# Interface replacements in a nanobody designed against TonB

Target, protein TonB from Gammaproteobacteria: MNRCMLILAVLTVSACSTSSLSKTEQPKPLHQDRPAYPYYALKNRIEGMVKFNFDVDAEGRVSQMRIIESTPDHLFDNAVITAVSKWRFEKGKPANNLPMTVKLKMQK

Starting nanobody, numbered sequentially along the chain: QVQLQESGGGLVQAGGSLRLSCTTSGFTISVYFTSWFRQAPGEEREFVGRISSNSIYIRYADSVKGRFTISRDNAKNTFYLQMNSLKTEDTAVYYCAAETVNGPPKYWGQGTQVTVSS

In silico complex, binder last:
Amino acid sequence: MNRCMLILAVLTVSACSTSSLSKTEQPKPLHQDRPAYPYYALKNRIEGMVKFNFDVDAEGRVSQMRIIESTPDHLFDNAVITAVSKWRFEKGKPANNLPMTVKLKMQK
Amino acid sequence: QVQLQESGGGLVQAGGSLRLSCTTSGFTISVYFTSWFRQAPGEEREFVGRISSNSIYIRYADSVKGRFTISRDNAKNTFYLQMNSLKTEDTAVYYCAAETVNGPPKYWGQGTQVTVSS
């Protein structure tokens, strides 16, 4: 009398999941120079900041920018926009609504 | 020295569309910020919209938001104002203007008339 015991082996084929620890990851900056100090602000010793959100495309370029707050009003906007337009980020990691604050302070 | 010239103004029926162009001449270096303004008879000049040098920053006046679109073609040194769903209150002389980063002299075009008839 042969009774075969059925051993149920659950084969979990772990196809390598490459999603280990993948969380919302921002693209790393490759080139992120500071804005040029506007001459009027430099001459009059005016400091300030520009707070904004920006988008990075798949080519690592800034594709859009939205100013939230600028102190003094509008004074540094053009300089910050010009600098941000030249920023470069790692490719293949597009991201939207990245926050940034750029402070304009004189060196001592 | 930057010089700006508007074109594409004219007469259009309400609800219609019109595209204005702003072409620069003497432009040899640096990309400028471009703004559109308008002025109706007896009114102060009104901001319409602004676009940065590489189009990453665009802002509109509330009165035109959703109807007007600013764009630029840097290869042609030309900036555009696409005006859709035009209303009689959009009747004005439209001006383009250029600005630089450091606040040097602003440059203005001569203006182009846009007339919206009912």
């Amino acid at each position: 009398m042969n009774r075969c015991m059925l051993i149920l082996a659950v084969l979990t084929v772990s196809a390598c999941s490459t999603s280990s620890l993948s969380k919302t990851e921002q693209p790393k900056p490759l080139h992120q120079d500071r804005p040029a100090y506007p001459y009027y602000a430099l001459k009059n010793r005016i400091e300030g900041m520009v707070k904004f959100n920006f988008d990075v495309d798949a080519e690592g370029r800034v594709s859009q920018m939205r100013i939230i707050e600028s102190t003094p009003d509008h004074l540094f906007d053009n300089a910050v926009i010009t600098a941000v337009s030249k920023w470069r980020f790692e490719k293949g990691k597009p991201a939207n609504n990245l926050p940034m604050t750029v402070k304009l302070k004189m060196q001592k | 020295q930057v010089q700006l010239q508007e074109s594409g103004g004219g007469l259009v029926q309400a609800g219609g569309s019109l595209r204005l162009s702003c072409t620069t001449s003497g432009f040899t270096i640096s990309v400028y910020f471009t703004s559109w303004f308008r002025q109706a008879p007896g009114e102060e000049r009104e901001f319409v919209g602004r676009i940065s040098s590489n189009s990453i920053y665009i802002r509109y006046a509330d009165s035109v938001k959703g109807r007007f679109t600013i764009s630029r073609d840097n290869a042609k040194n030309t900036f555009y104002l696409q005006m859709n769903s035009l209303k009689t209150e959009d009747t004005a002389v439209y001006y383009c203007a250029a600005e630089t980063v450091n606040g040097p002299p602003k440059y203005w075009g001569q203006g182009t008339q846009v007339t919206v008839s009912s």

All structures and binding changes were computed rather than measured, and reflect how a structure prediction model rated each variant's interface.

## CDR3 and CDR2 along the target helix

The first round made the replacement T100D in the nanobody's CDR3 and gave a far better predicted binder. The starting design could not be placed reliably on TonB, whereas the variant docked with the backbone of Asp100 hydrogen-bonded to Asn78 in a target helix. Because this bond did not involve the carboxylate, it left the gain unexplained. The variant became the template, the best design so far and the basis for further replacements.

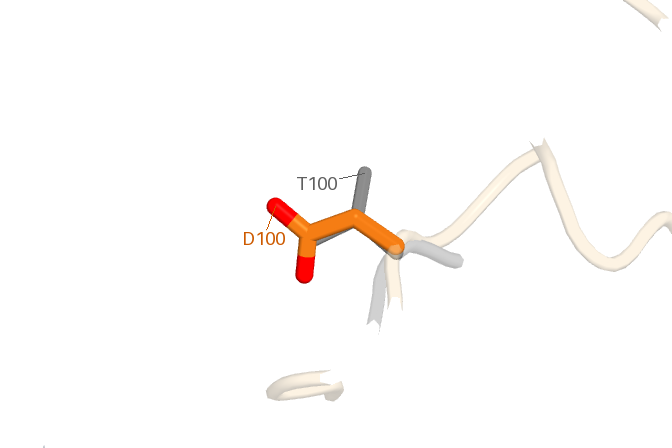
T100D, with the old side chain gray and the new one orange; target residues, otherwise blue, are too distant to be drawn. The close-ups each come from a single predicted structure, whose polar contacts are dashed; some don't hold up in repeat predictions, and the text doesn't count them.

I56M, in CDR2, left predicted affinity about the same and was not kept. Ile56 lay between a target strand and the helix, against Val62, Ser63, Gln64, Met65, Ile81, Val84 and Ser85, and shared a backbone hydrogen bond with Met65. Methionine, also hydrophobic, preserved everything but the Ser63 contact.

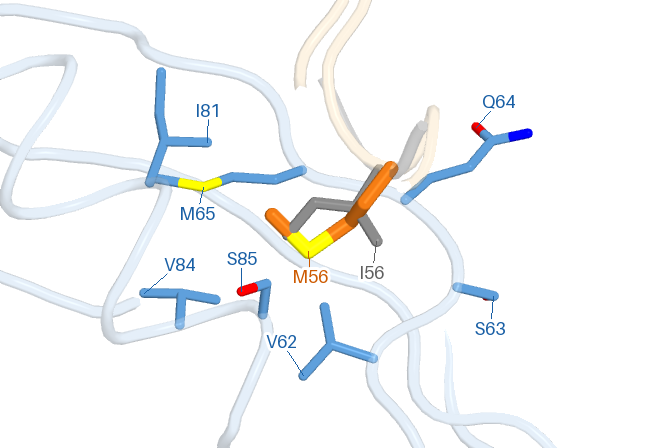
I56M among target residues Val62 to Met65, Ile81, Val84 and Ser85.

V101N was predicted neither to stabilize nor to destabilize the complex appreciably, so the template stood. Val101 had rested against target Asn78, Ala79 and Thr82. Asparagine reached only Thr82 but hydrogen-bonded to it, perhaps offsetting the lost packing.

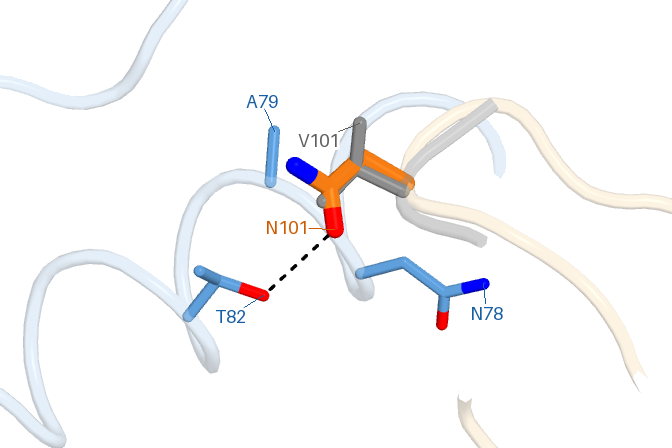
V101N beside target Asn78, Ala79 and Thr82.

The fourth round combined V31N, V101N and N102Q, and predicted affinity was higher. Nanobody position 31 made no lasting contact before or after, and Asn101 touched only target Thr82. Gln102 retained the hydrogen bond from Asn102 to the backbone of target Tyr39 and added packing against Pro38. The longer amide was a plausible contributor, although its effect was not isolated. All three replacements entered the template.

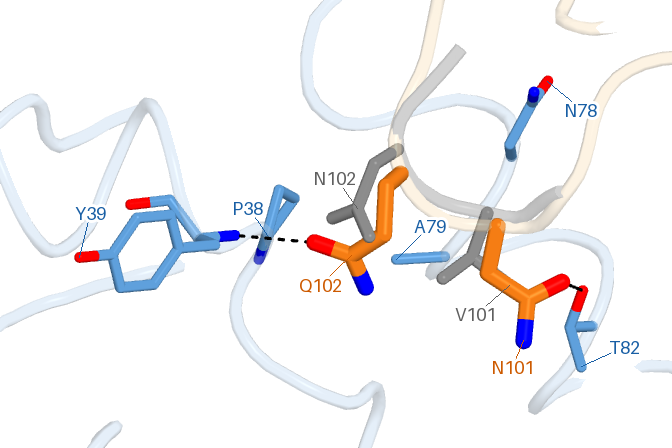
V101N and N102Q with target Pro38, Tyr39, Asn78, Ala79 and Thr82.

## The CDR2 strand contact and surrounding loops

Together, I56R, Y57F and N101D produced a far poorer predicted binder and were discarded. Arg56 bonded to the backbone of target Val62 but lost isoleucine's packing and its bond to Met65, and brought a positive charge near target Arg61. Phe57 shifted onto much of the vacated surface, Asp101 touched target Asn78 instead of Thr82, and nanobody Arg50 formed a salt bridge with target Asp77. Charge repulsion may have contributed to this rearrangement.

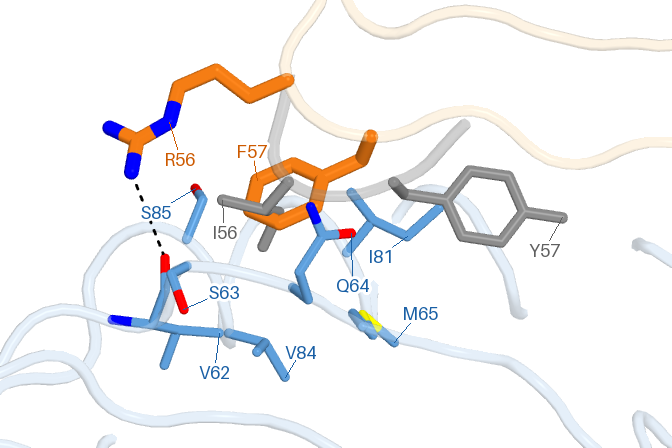
I56R and Y57F near target Val62 to Met65, Ile81, Val84 and Ser85.

I56L alone was predicted to destabilize the complex greatly, and isoleucine was retained. Leucine only grazed target residues 62 to 65, losing the backbone bond and the helix contacts. New salt bridges from nanobody Arg59 to target Asp73 and Asp77 did not compensate. Since the two side chains are isomers, shape apparently mattered beyond hydrophobicity.

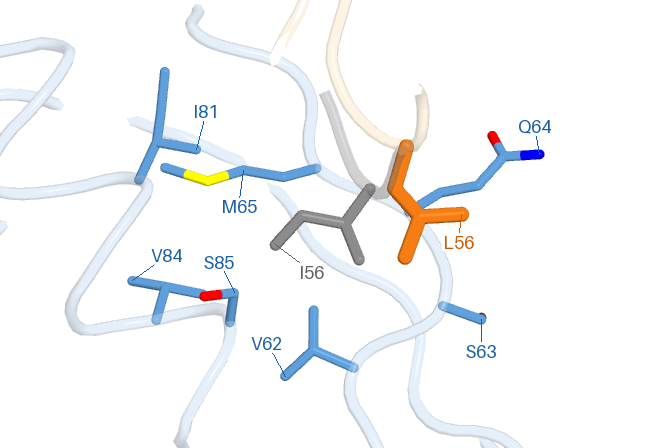
I56L with target Val62 to Met65, Ile81, Val84 and Ser85.

With K106R in CDR3, predicted affinity was essentially unchanged, and the template kept its lysine. Lys106 had no persistent partner and arginine merely brushed target His74, as might be expected of a position at the interface's edge. Nanobody Tyr57 lost its contact with target Met65 at no evident cost.

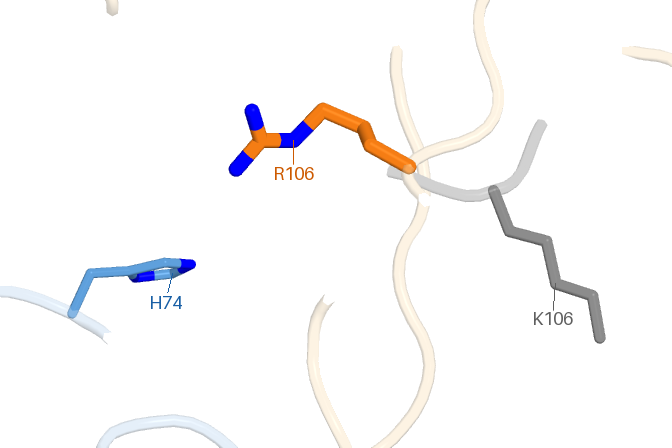
K106R beside target His74.

The eighth round tested Y57F by itself, yielding a poorer predicted binder that was set aside. Tyr57 had lain against target Met65, Ile67 and Ile81, while phenylalanine kept only the isoleucines. The hydroxyl may have helped position the ring, but it had no identified partner, and the previous round argued against blaming the Met65 contact alone.

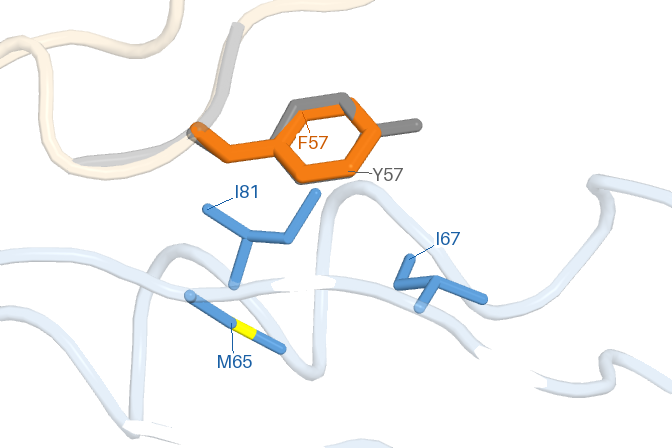
Y57F with target Met65, Ile67 and Ile81.

When I29L, Y57F and Q102Y were combined, predicted affinity was much lower, and none was kept. Nanobody position 29 stayed out of steady contact, and Phe57 again missed target Met65. Tyr102 lost the bond to target Tyr39 and only skimmed Ala36, Pro38 and Asn78. That loss could explain why the decline exceeded that of Y57F alone, though an indirect effect of Leu29 remained possible.

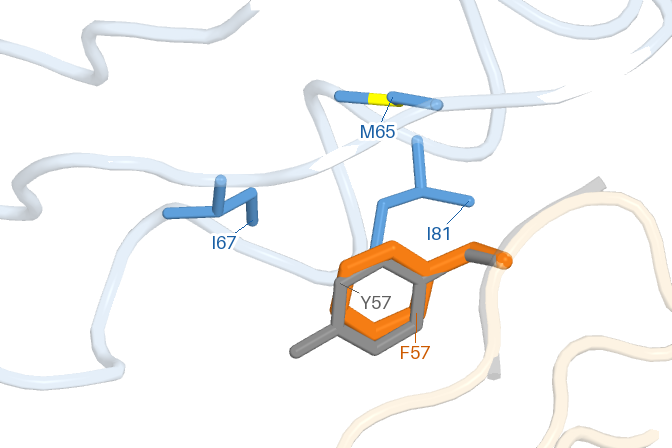
Y57F in the ninth round, with target Met65, Ile67 and Ile81.

F33Q, Y57E and Q102V made a far poorer predicted binder, with no dependable docking arrangement. In the template, which was retained, Phe33 of CDR1 covered target Asn78 and Ile81, Tyr57 met a hydrophobic patch, and Gln102 bonded to target Tyr39. Exchanging two rings for polar groups while removing an amide presumably undermined several contacts at once.

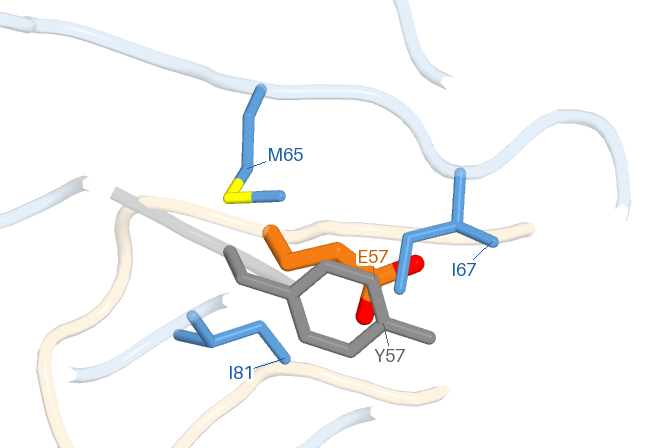
Y57E with target Met65, Ile67 and Ile81.

The set F33I, I56L and Y57F was predicted to destabilize the complex severely and was also dropped. Although all three new side chains were hydrophobic, the nanobody's position was too uncertain to assign contacts. Both CDR2 replacements had already been unfavorable singly, so the part played by Ile33 could not be judged.

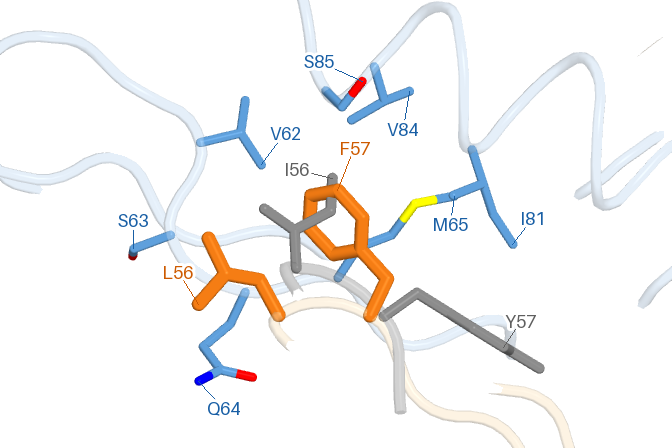
I56L and Y57F near target Val62 to Met65, Ile81, Val84 and Ser85.

The twelfth round introduced S52D, I56V and Y57E; predicted affinity was far lower, and the template stood. No reliable binding geometry emerged. Nanobody Ser52 had lightly touched target Ile81, so two carboxylates near that nonpolar residue, together with a shorter side chain at 56, probably suited the surface poorly.

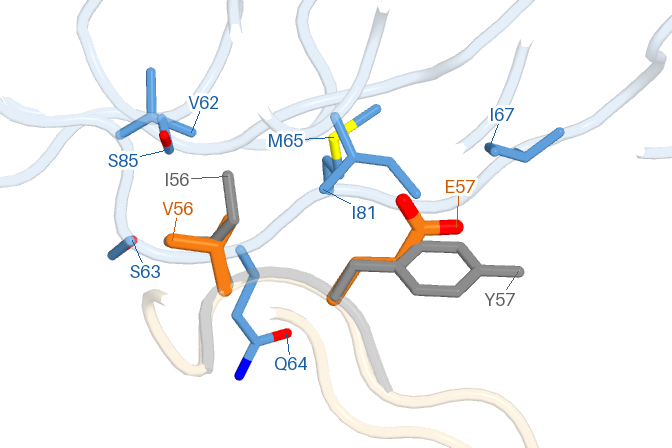
I56V and Y57E, laid onto the template's pose, with target Val62 to Met65, Ile67, Ile81 and Ser85.

I56W gave a comparable predicted binder and was not adopted. Tryptophan kept the backbone bond to target Met65, nestled against Val62, Met65, Ile81, Val84 and Ser85, and added a hydrogen bond to the Val62 backbone. Nanobody Gln102 also gained contacts with target Tyr39 and Tyr40. The site thus seemed to have room for a large ring, though the additions brought no net benefit.

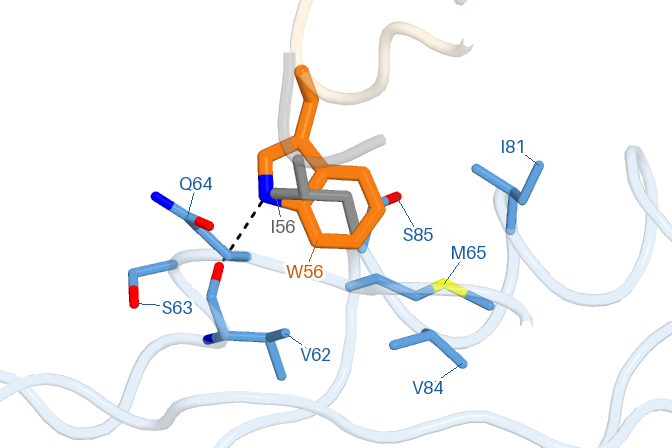
I56W among target Val62 to Met65, Ile81, Val84 and Ser85.

At the neighboring position, Y57W lowered predicted affinity, so tyrosine stayed. Like phenylalanine, tryptophan held target Ile67 and Ile81 but not Met65. Aromatic character alone appeared insufficient, which suggested a preference for tyrosine's particular shape or hydroxyl.

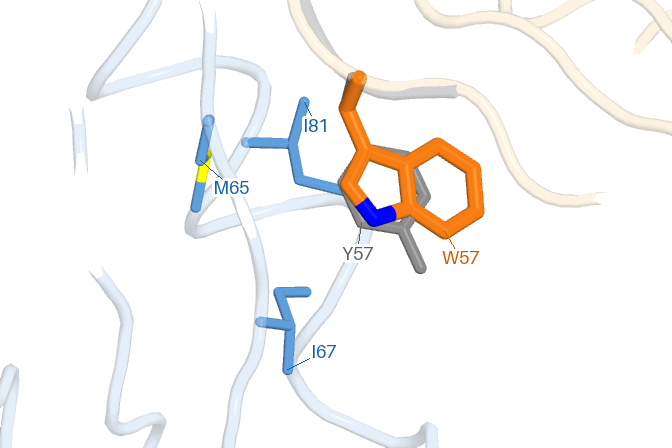
Y57W with target Met65, Ile67 and Ile81.

## CDR3 between target Pro38 and the helix

The fifteenth round, D100T, restored the starting residue and was predicted to stabilize the complex, giving a new template. Threonine made the same backbone bond to target Asn78 as aspartate, and nanobody Tyr57 lost touch with target Met65, so the contacts did not account for the gain. The contrast with the first round implied that the preference at 100 depended on the replacements adopted in the fourth.

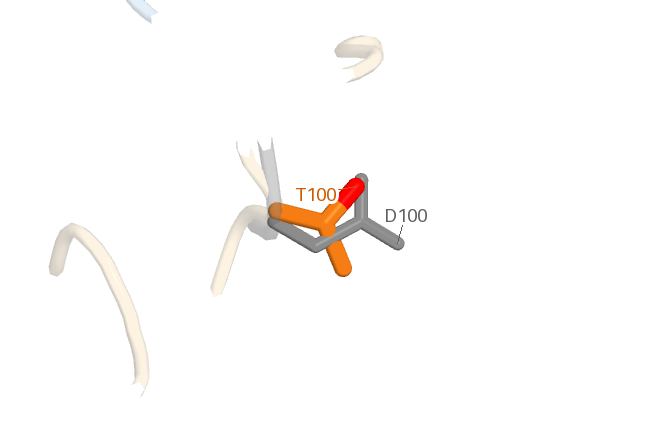
D100T, with no target residue near enough to be drawn.

G103I resulted in a poorer predicted binder and was not carried forward. Glycine had made no regular contact, whereas isoleucine reached target His74, and nanobody Ile56 gained a contact with target Ile81. The loop may have depended on backbone angles that are easy for glycine and difficult for a branched residue.

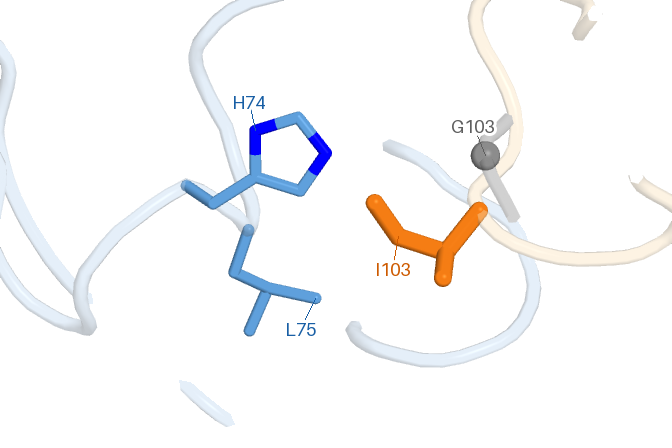
G103I beside target His74 and Leu75.

After Q102W, predicted affinity was much lower, and glutamine was retained. Tryptophan still lay against target Pro38 but lost the hydrogen bond to the Tyr39 backbone, and a new bond from nanobody Asn101 to target Thr82 did not make up for it. This supported the inference that position 102 favored a slender amide able to reach the target backbone.

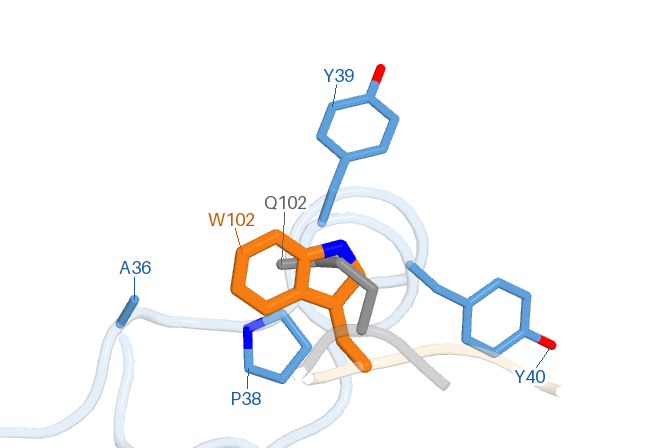
Q102W with target Ala36, Pro38, Tyr39 and Tyr40.

N101I was predicted to destabilize the complex and was rejected. Isoleucine touched target Asn78 and Ala79 as well as Thr82, just as valine had. Because valine and asparagine had performed alike in an earlier template, the contacts did not explain the decline, although isoleucine's extra bulk may have fitted less well.

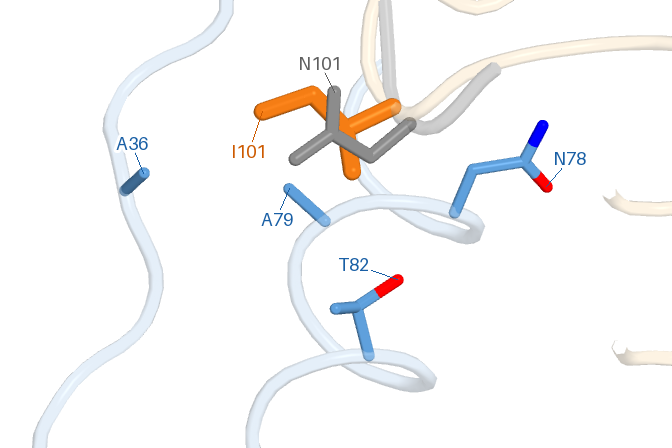
N101I with target Ala36, Asn78, Ala79 and Thr82.

## The interface as a whole

The best design came from the fifteenth round. It differed from the start by V31N, V101N and N102Q and was a far better predicted binder, with a confidently modelled interface.

Final nanobody: QVQLQESGGGLVQAGGSLRLSCTTSGFTISNYFTSWFRQAPGEEREFVGRISSNSIYIRYADSVKGRFTISRDNAKNTFYLQMNSLKTEDTAVYYCAAETNQGPPKYWGQGTQVTVSS

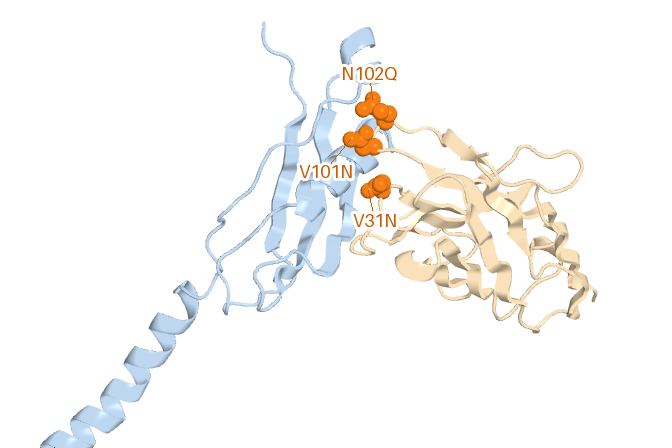
The final complex, with the target pale blue, the nanobody pale orange and side chains that differ from the start as orange spheres.

The predictions favored a binder that set CDR2 against TonB's strand and helix while CDR3 spanned from that helix to Pro38 and Tyr39. Nanobody position 56 called for a hydrophobic residue that preserved the backbone bond to target Met65: isoleucine, methionine or tryptophan, but not leucine. Tyrosine was preferred at 57, against target Ile67 and Ile81. Nanobody Phe33 covered target Asn78 and Ile81, and Glu99 hydrogen-bonded to that same asparagine, though neither was varied alone.

In CDR3, the favored combination was Thr100 with its backbone bond to target Asn78, a modestly sized residue such as Asn101 against target Thr82, Gln102 bonded to the target's Tyr39 backbone, and glycine at 103. The predictions argued against aromatic residues at 102, isoleucine at 101 or 103 and, on the evidence of combined replacements only, charges at 52, 56 or 57. Preserving the hydrogen bonds to the target backbone appeared to matter more than adding contacts.